Scientist: A lysine on a loop of this target, a laminin EGF-like domain-containing protein from Bilateria, meets both chains of our antibody Fv.

The target sequence is: MLRLLVACSCHPVGALGKMCNQTTGQCPCKDGVTGLTCNRCAKGYQQSKSPIAPCISKAMFRVGEPKKNS

The starting antibody is: VH: DVKLQESGGGLVQPGGSLKLSCAASGFTFSEYDFSWVRQTPEKRLEWVAYINKDGDIIYYPDTVKGRFTISRDNAKNTLYLQMNSLKEDTAMYYCARELDFLSPEDNTEVWGAGTTVTVSS VL: DIQMTQSPSSLSASLGGKVTITCKASQDIILSLAWYQHKPGKGPRLLIHYASTLEPGIPSRFSGSGSGRDYSFSISNLEPEDIATYYCLQEGLPDTFGGGTKLEIK

The two are predicted to dock like this:
């Protein structure tokens, strides 16, 4: 069992797993998710309240608009 | 203690205007999305406005689009709803802090107790 | 826009009993559905989000299930404080509420 030198606090919904980079503490984030612990949406993304895809592109909220505006 | 309090409701004539305020306390206002929701006299709940934390996504249903404007002042921890050209808009108006799904310690939805708007001729 | 059809519009049930409320969406909403309790003089209260996820502090006698277009909400072991109006909400932009179900305890 790998012993972690940095305590990982990866977000249970936002991160892909529980293991983080041992040097930086960075957790692997789901698409559109950011933060050291994957606890917020990246710029250009909006929360979706889905545990599978917790952040989705803000362009998805432009349904019904002309595509050249997206 | 997390709290939202609406104010600014009242009696207004058709075609009139009213600005609602929602004062927030007990949490970091700038980190949350907000909505205005109303309950009609028929006891139906209707969403009427949404603004995200960055202020760059704002949505209205067709029933109020062009007449209502949601805004936020992060420095004052206050959400606003400007309502113009009032007509069939009589309702109890609630402000709501949207669920923050990525922050389970703060992953609760918060509502105010509401403020009444009555549009009568 | 998505249409939400909530049934029934009213219910009467006995203390300790179980009730079930349904919501049907006009299209697949992929579990993006919440359940709210609303009592007079208070703001609505979120009970369940993402179809089946119970909010912190909500008793386990509340439950939700469903997929696609068809969703159900149940209260078991009914208590007097459960007298309220219940609403489903499709969470999206725009959010769409169901018509509500008034629950009375006989």

How is that lysine held?

Colleague: Every structure and binding effect I describe is computed, not measured. Numbering is sequential along each chain, and residues without a VH or VL label are the target's. Your lysine, Lys49, forms salt bridges with VH Glu98 and VL Glu91. Elsewhere, VH Asp54 and VH Asp56 pair with Lys58, while VH Asp33, VH Tyr50 and VH Asn52 hydrogen-bond to Gln46.

Scientist: What does VH L99P+P104D do in CDR-H3?

Colleague: It comes out about level in the prediction, so the starting design remains the incumbent, our best so far. VH Leu99 rests against Lys49 and makes a backbone hydrogen bond to Gln47, whereas proline, which lacks an amide hydrogen, only grazes Gln47. VH Asp104 gains a hydrogen bond to Asn39, but the pose shifts and VH Phe101 leaves Ser50 and Pro51. Gains and losses may cancel.

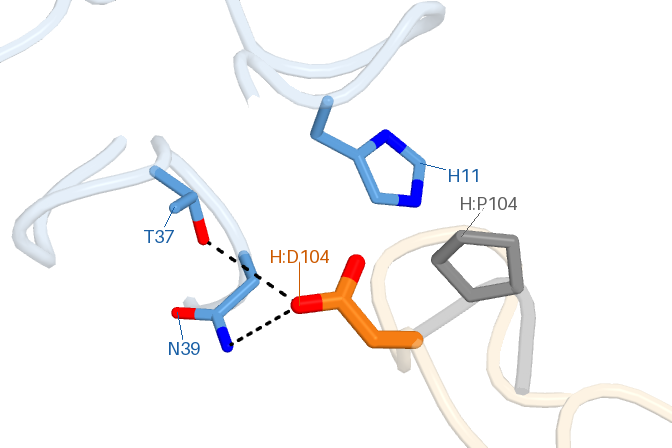
VH P104D near His11, Thr37 and Asn39, with the old binder laid onto the new pose, the old side chain gray, the new one orange and target residues blue. Each close-up shows one of several predicted models, with close polar atoms joined by dashes; only those that persist from model to model count as bonds in the text.

Scientist: And VH S30D+I57F, in CDR-H1 and CDR-H2?

Colleague: The modelled interaction is essentially unchanged, and neither swap is kept. VH position 30 has no steady contact either way. VH Phe57 retains the isoleucine's packing against Gln46 and Phe61 but loses Lys58, and in the shifted pose VH Phe101 leaves Pro51. The larger ring brings no evident benefit.

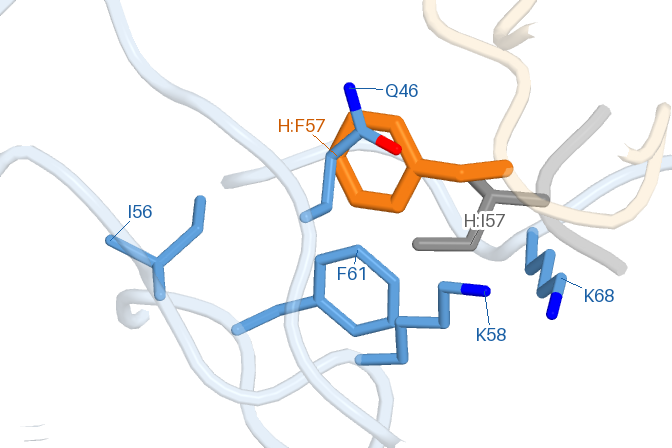
VH I57F among Gln46, Lys58 and Phe61.

Scientist: How about VH L99S + VL E91Y, in the two CDR3 loops?

Colleague: That design is expected to be a stronger binder and becomes the incumbent. VH Ser99 keeps the backbone bond to Gln47 but gives up packing against Lys49. VL Tyr91 still lies against that lysine, replacing the glutamate's salt bridge with a hydrogen bond to its backbone. With VH Glu98 available, Lys49 may not need a second acidic partner, though either swap could be responsible.

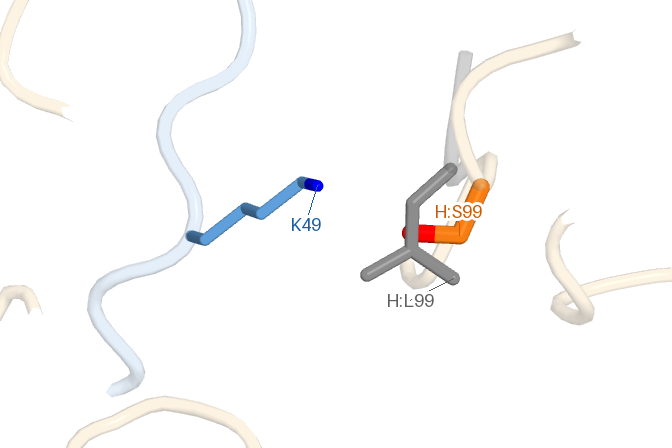
VH L99S beside Lys49.

Scientist: What happens with VH I57L+L102I?

Colleague: Predicted binding hardly moves, so the incumbent stays. VH Leu57 loses contact with Lys58. In CDR-H3, VH Ile102 keeps Val13, Asn39 and Arg40 and adds Pro54 and Cys55, but drops the backbone bond to His11. As the pose shifts, Gln47 exchanges its bond with VH Ser99 for packing with VH Asp100. Moving these side-chain branches seems merely to trade contacts.

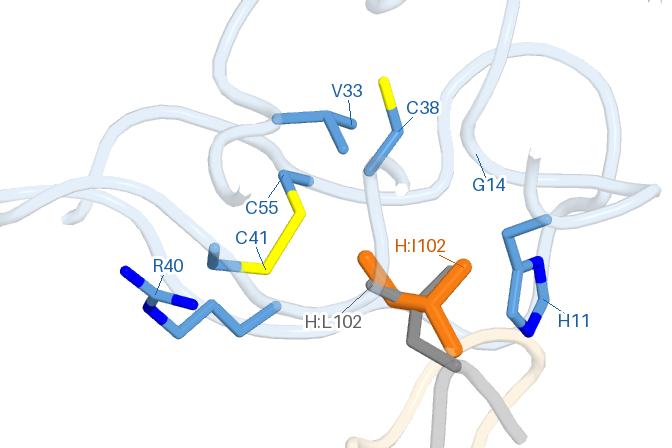
VH L102I surrounded by His11, Val33, Arg40 and Cys55.

Scientist: And VH P104D + VL L93P?

Colleague: This pair comes out ahead in the prediction and is carried forward. VH Pro104 simply rests against Asn39, whereas aspartate hydrogen-bonds to it, a natural match for an amide. In CDR-L3, VL Pro93 loses the leucine's contact with Phe61. The new bond is a plausible cause, but it also appears in the earlier design that only draws level, so I cannot credit it alone.

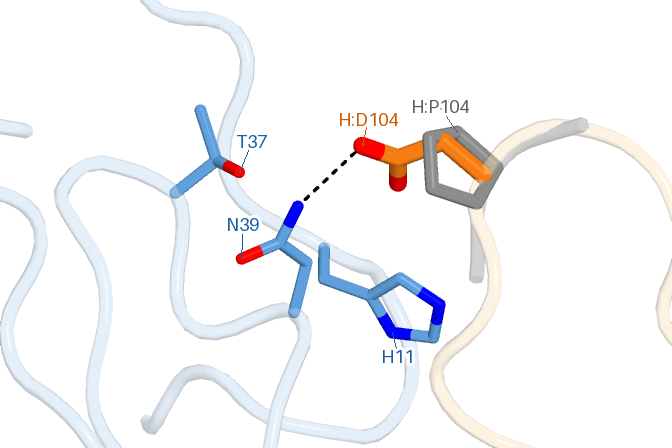
VH P104D alongside His11, Thr37 and Asn39.

Scientist: What about VH S99P+S103P, both in CDR-H3?

Colleague: The modelled interaction gets far weaker, and the design is dropped. In the incumbent, VH Ser99 bonds through its backbone to Gln47, and VH Ser103 brushes His11 and Asn39. The variant cannot be placed reliably, so its contacts are unknown. Prolines restrict the backbone, and these two may deny the loop the shape it needs.

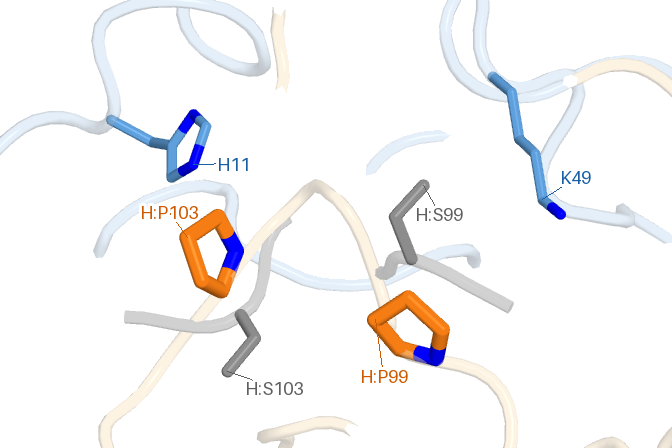
VH S99P+S103P with His11 and Lys49.

Scientist: How does VH D54W+D56T+Y59F fare in CDR-H2?

Colleague: It is expected to be a much weaker binder, so the incumbent holds. Both aspartates that pair with Lys58 disappear, and VH Tyr59, which lies against Phe61 and Glu65, loses its hydroxyl. There is no trustworthy pose to inspect. I suspect the missing charges, although the tryptophan's bulk or the lost hydroxyl could contribute.

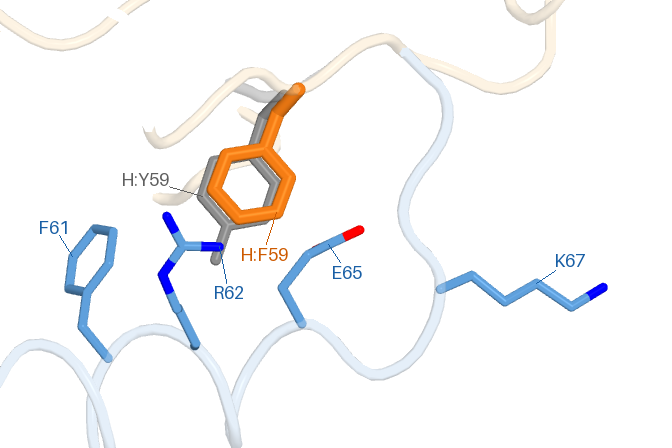
VH Y59F near Phe61, Arg62, Glu65 and Lys67, with the variant laid onto the earlier design's pose.

Scientist: And VH I57M+L102H?

Colleague: It comes out behind in the prediction and is set aside. VH Met57 keeps the isoleucine's partners. VH His102 retains Arg40 and makes a backbone bond with Asn39, but loses the His11 bond and the packing against Val13 and Asn39. The pose shifts, taking VH Phe101 from Gln47, Lys49 and Ser50 over to His11, Asn39 and Arg40. A polar ring may fit the leucine's partly hydrophobic site poorly.

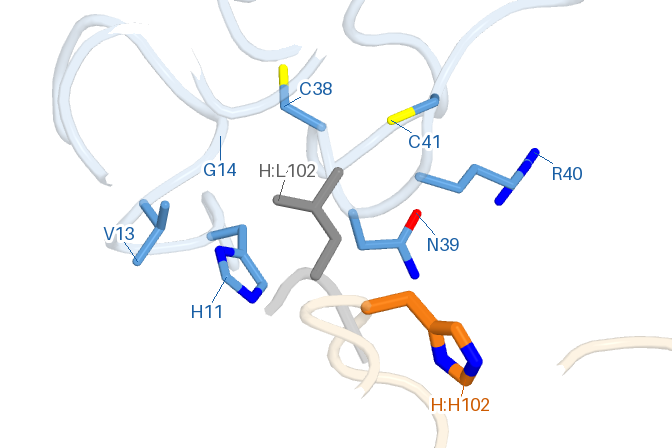
VH L102H among His11, Val13, Asn39 and Arg40.

Scientist: What of VL Y50L+Y91D, in CDR-L2 and CDR-L3?

Colleague: The modelled interaction gets weaker, so both tyrosines stay. VL Leu50 keeps Pro51 but loses Ser50. VL Asp91 still touches Lys49, but loses the bond to its backbone and forms no salt bridge. VH Phe101 also loses its backbone bond to Gln47. The shorter side chains probably lack the tyrosines' reach.

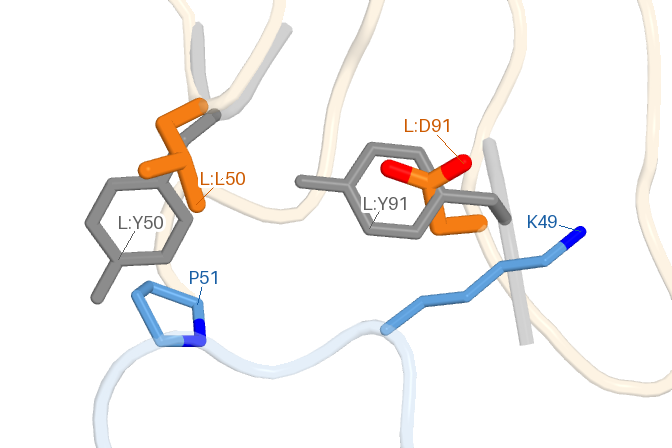
VL Y50L+Y91D near Lys49 and Pro51, with the old binder laid onto the new pose.

Scientist: What does VH F101L + VL T53I give?

Colleague: It is expected to be a stronger binder and takes over as incumbent. In CDR-H3, VH Leu101 keeps His11, Lys49 and Ser50 as partners and gains Pro51, while losing the backbone bond to Gln47. In CDR-L2, VL Ile53 just reaches Pro51, where threonine has no steady contact. Better hydrophobic cover for that proline may explain the pair's effect.

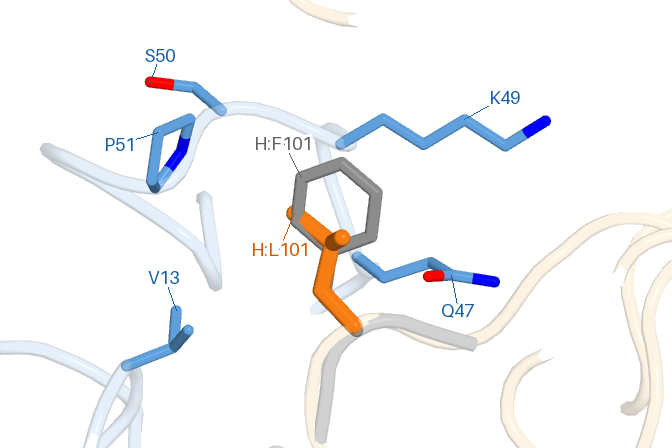
VH F101L with Val13, Gln47, Lys49, Ser50 and Pro51.

Scientist: And VH S99L+D100Y + VL S32T?

Colleague: The modelled interaction gets stronger, and all three swaps are kept. The restored VH Leu99 packs against Lys49 in place of serine's backbone bond to Gln47. VH Asp100 only skims Gln47, whereas tyrosine lies against it and hydrogen-bonds to the Asn39 backbone. VH Asp33 gains packing with Gln47, and VH Glu98 loses packing with Lys49. VL position 32, in CDR-L1, has no steady contact before or after, so the CDR-H3 swaps seem the likelier cause.

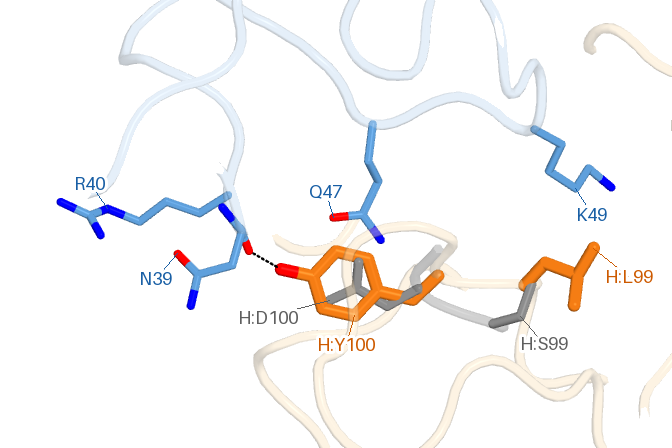
VH S99L+D100Y beside Asn39, Arg40, Gln47 and Lys49.

Scientist: How about VH D33G+D56E+Y100H, one in each heavy-chain CDR?

Colleague: It falls behind the incumbent in the prediction. VH Gly33 has no side chain to bond with Gln46 or touch Gln47. VH Glu56 keeps the Lys58 salt bridge but loses the packing there and a backbone bond to Arg62. VH His100 bonds to Gln47 instead of Asn39, and VH Leu102 leaves Val33. Any of these changes could matter.

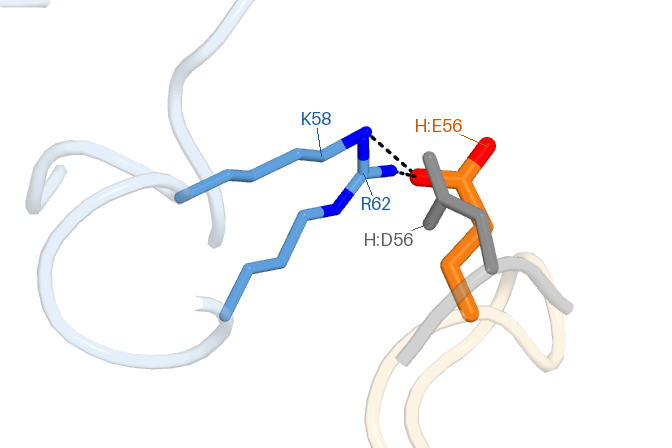
VH D56E next to Lys58 and Arg62.

Scientist: What happens with VH N52D + VL Y50R, in the CDR2 loops?

Colleague: That design is expected to be a far weaker binder and is discarded. VH Asp52 abandons the asparagine's partner, Gln46, for a salt bridge with Lys58. VL Arg50 only brushes Lys49 and Ser50, where tyrosine covers Ser50, Pro51 and Ile52. The bonds from VH Asp33 to Gln46 and VL Tyr91 to Lys49 also vanish. An extra salt bridge apparently cannot repay all that, and a positive charge near Lys49 may add to the cost.

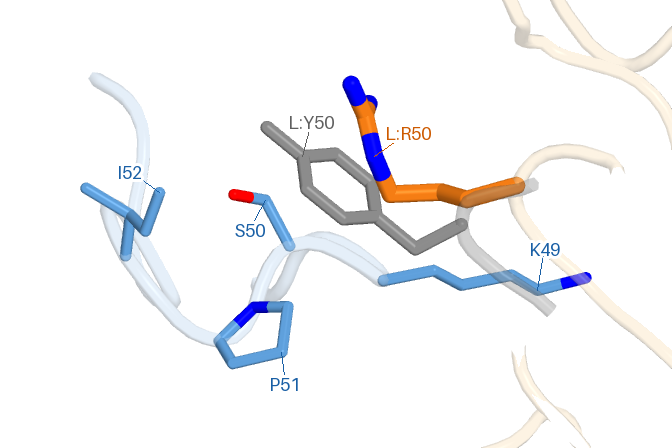
VL Y50R by Lys49, Ser50, Pro51 and Ile52.

Scientist: And VH D56W + VL I53T?

Colleague: It comes out far behind in the prediction, leaving the incumbent in place. VH Trp56 loses the aspartate's hold on Lys58 and Arg62, and VL Thr53 loses the isoleucine's packing against Pro51. Further away, VH Tyr100 loses its Asn39 bond, and VL Pro93, which touches Phe61 in the incumbent, lets go. Losing the charge beside Lys58 is again a suspect, though not isolated.

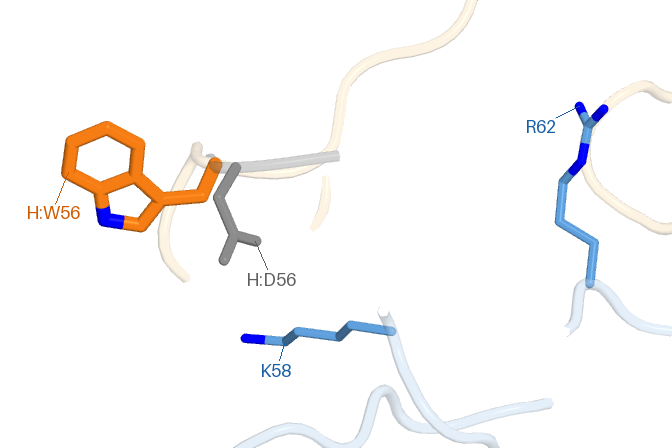
VH D56W with Lys58 and Arg62.

Scientist: What about VH Y100Q + VL G92W?

Colleague: The modelled interaction weakens, so neither swap stays. VH Gln100 bonds to Gln47 rather than the Asn39 backbone, as histidine does, suggesting that tyrosine's length matters. In CDR-L3, VL Trp92 finds no steady contact where glycine grazes Phe61. VH Leu101 and VH Leu102 gain backbone bonds to Gln47, but the latter loses its His11 bond, and VH Asp33 loses Gln46 and Gln47.

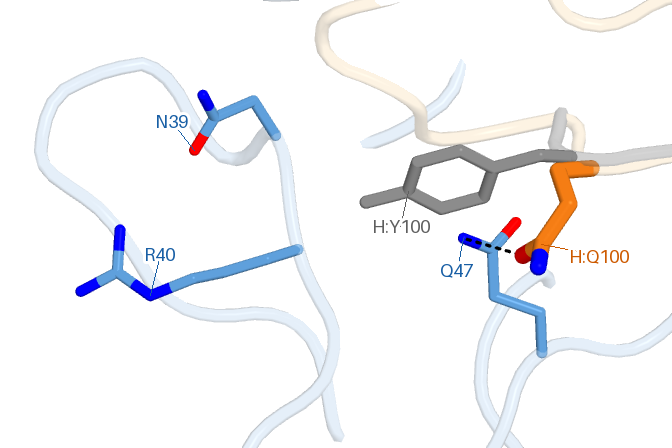
VH Y100Q near Asn39, Arg40 and Gln47.

Scientist: And VH Y50L+N52W, in CDR-H2?

Colleague: It is expected to be a weaker binder than the incumbent. Both original residues hydrogen-bond to Gln46, and neither replacement does. VH Leu50 has no steady contact, while VH Trp52 lies against Gln46, Lys58 and Phe61, perhaps crowding its neighbours: VH Ile57 loses Gln46 and Phe61, and VH Asp56 loses its packing with Lys58. A new salt bridge from VH Glu109 to Lys49 does not appear to compensate.

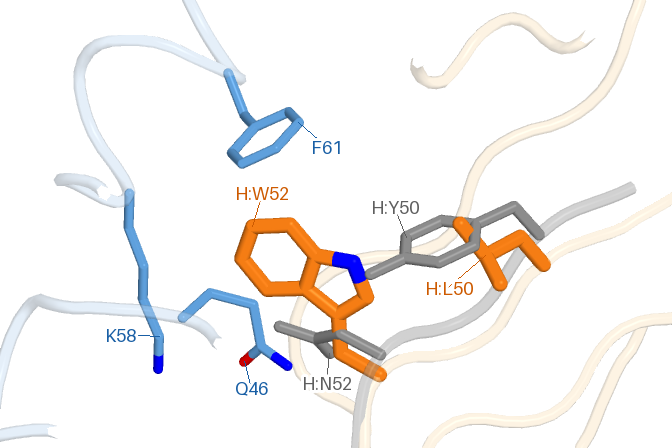
VH Y50L+N52W among Gln46, Lys58 and Phe61.

Scientist: Which design is best overall?

Colleague: The incumbent, carrying VH D100Y+F101L+P104D + VL S32T+T53I+E91Y+L93P, with VH position 99 back at leucine. It is expected to be a far stronger binder than the start, and its interface is modelled with confidence.

Its sequence is: VH: DVKLQESGGGLVQPGGSLKLSCAASGFTFSEYDFSWVRQTPEKRLEWVAYINKDGDIIYYPDTVKGRFTISRDNAKNTLYLQMNSLKEDTAMYYCARELYLLSDEDNTEVWGAGTTVTVSS VL: DIQMTQSPSSLSASLGGKVTITCKASQDIILTLAWYQHKPGKGPRLLIHYASILEPGIPSRFSGSGSGRDYSFSISNLEPEDIATYYCLQYGPPDTFGGGTKLEIK

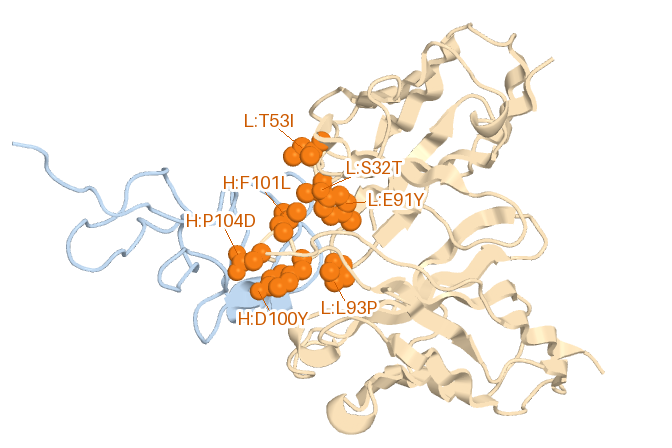
The whole final complex, with the target pale blue, the binder pale orange and side chains that differ from the start as orange spheres.

Scientist: So what does this target want from a binder?

Colleague: The swaps come in groups, so individual roles are inferences. The predictions favor aspartates at VH 54 and 56 for Lys58, and hydrogen bonds to Gln46 from VH Asp33, VH Tyr50 and VH Asn52. Around Lys49, they favor VH Glu98 for the charge and VL Tyr91 for the backbone. The stretch from Ser50 to Ile52 suits aromatic and aliphatic cover from VL Tyr50, VL Ile53 and VH Leu101. Asn39 suits hydrogen bonds from VH Tyr100 and VH Asp104, while hydrophobic side chains at VH 102 and 57 meet Val13 and Phe61 respectively.

The predictions argue against paired prolines at VH 99 and 103, tryptophans replacing the polar residues of CDR-H2, and giving up the interface tyrosines for shorter or charged side chains.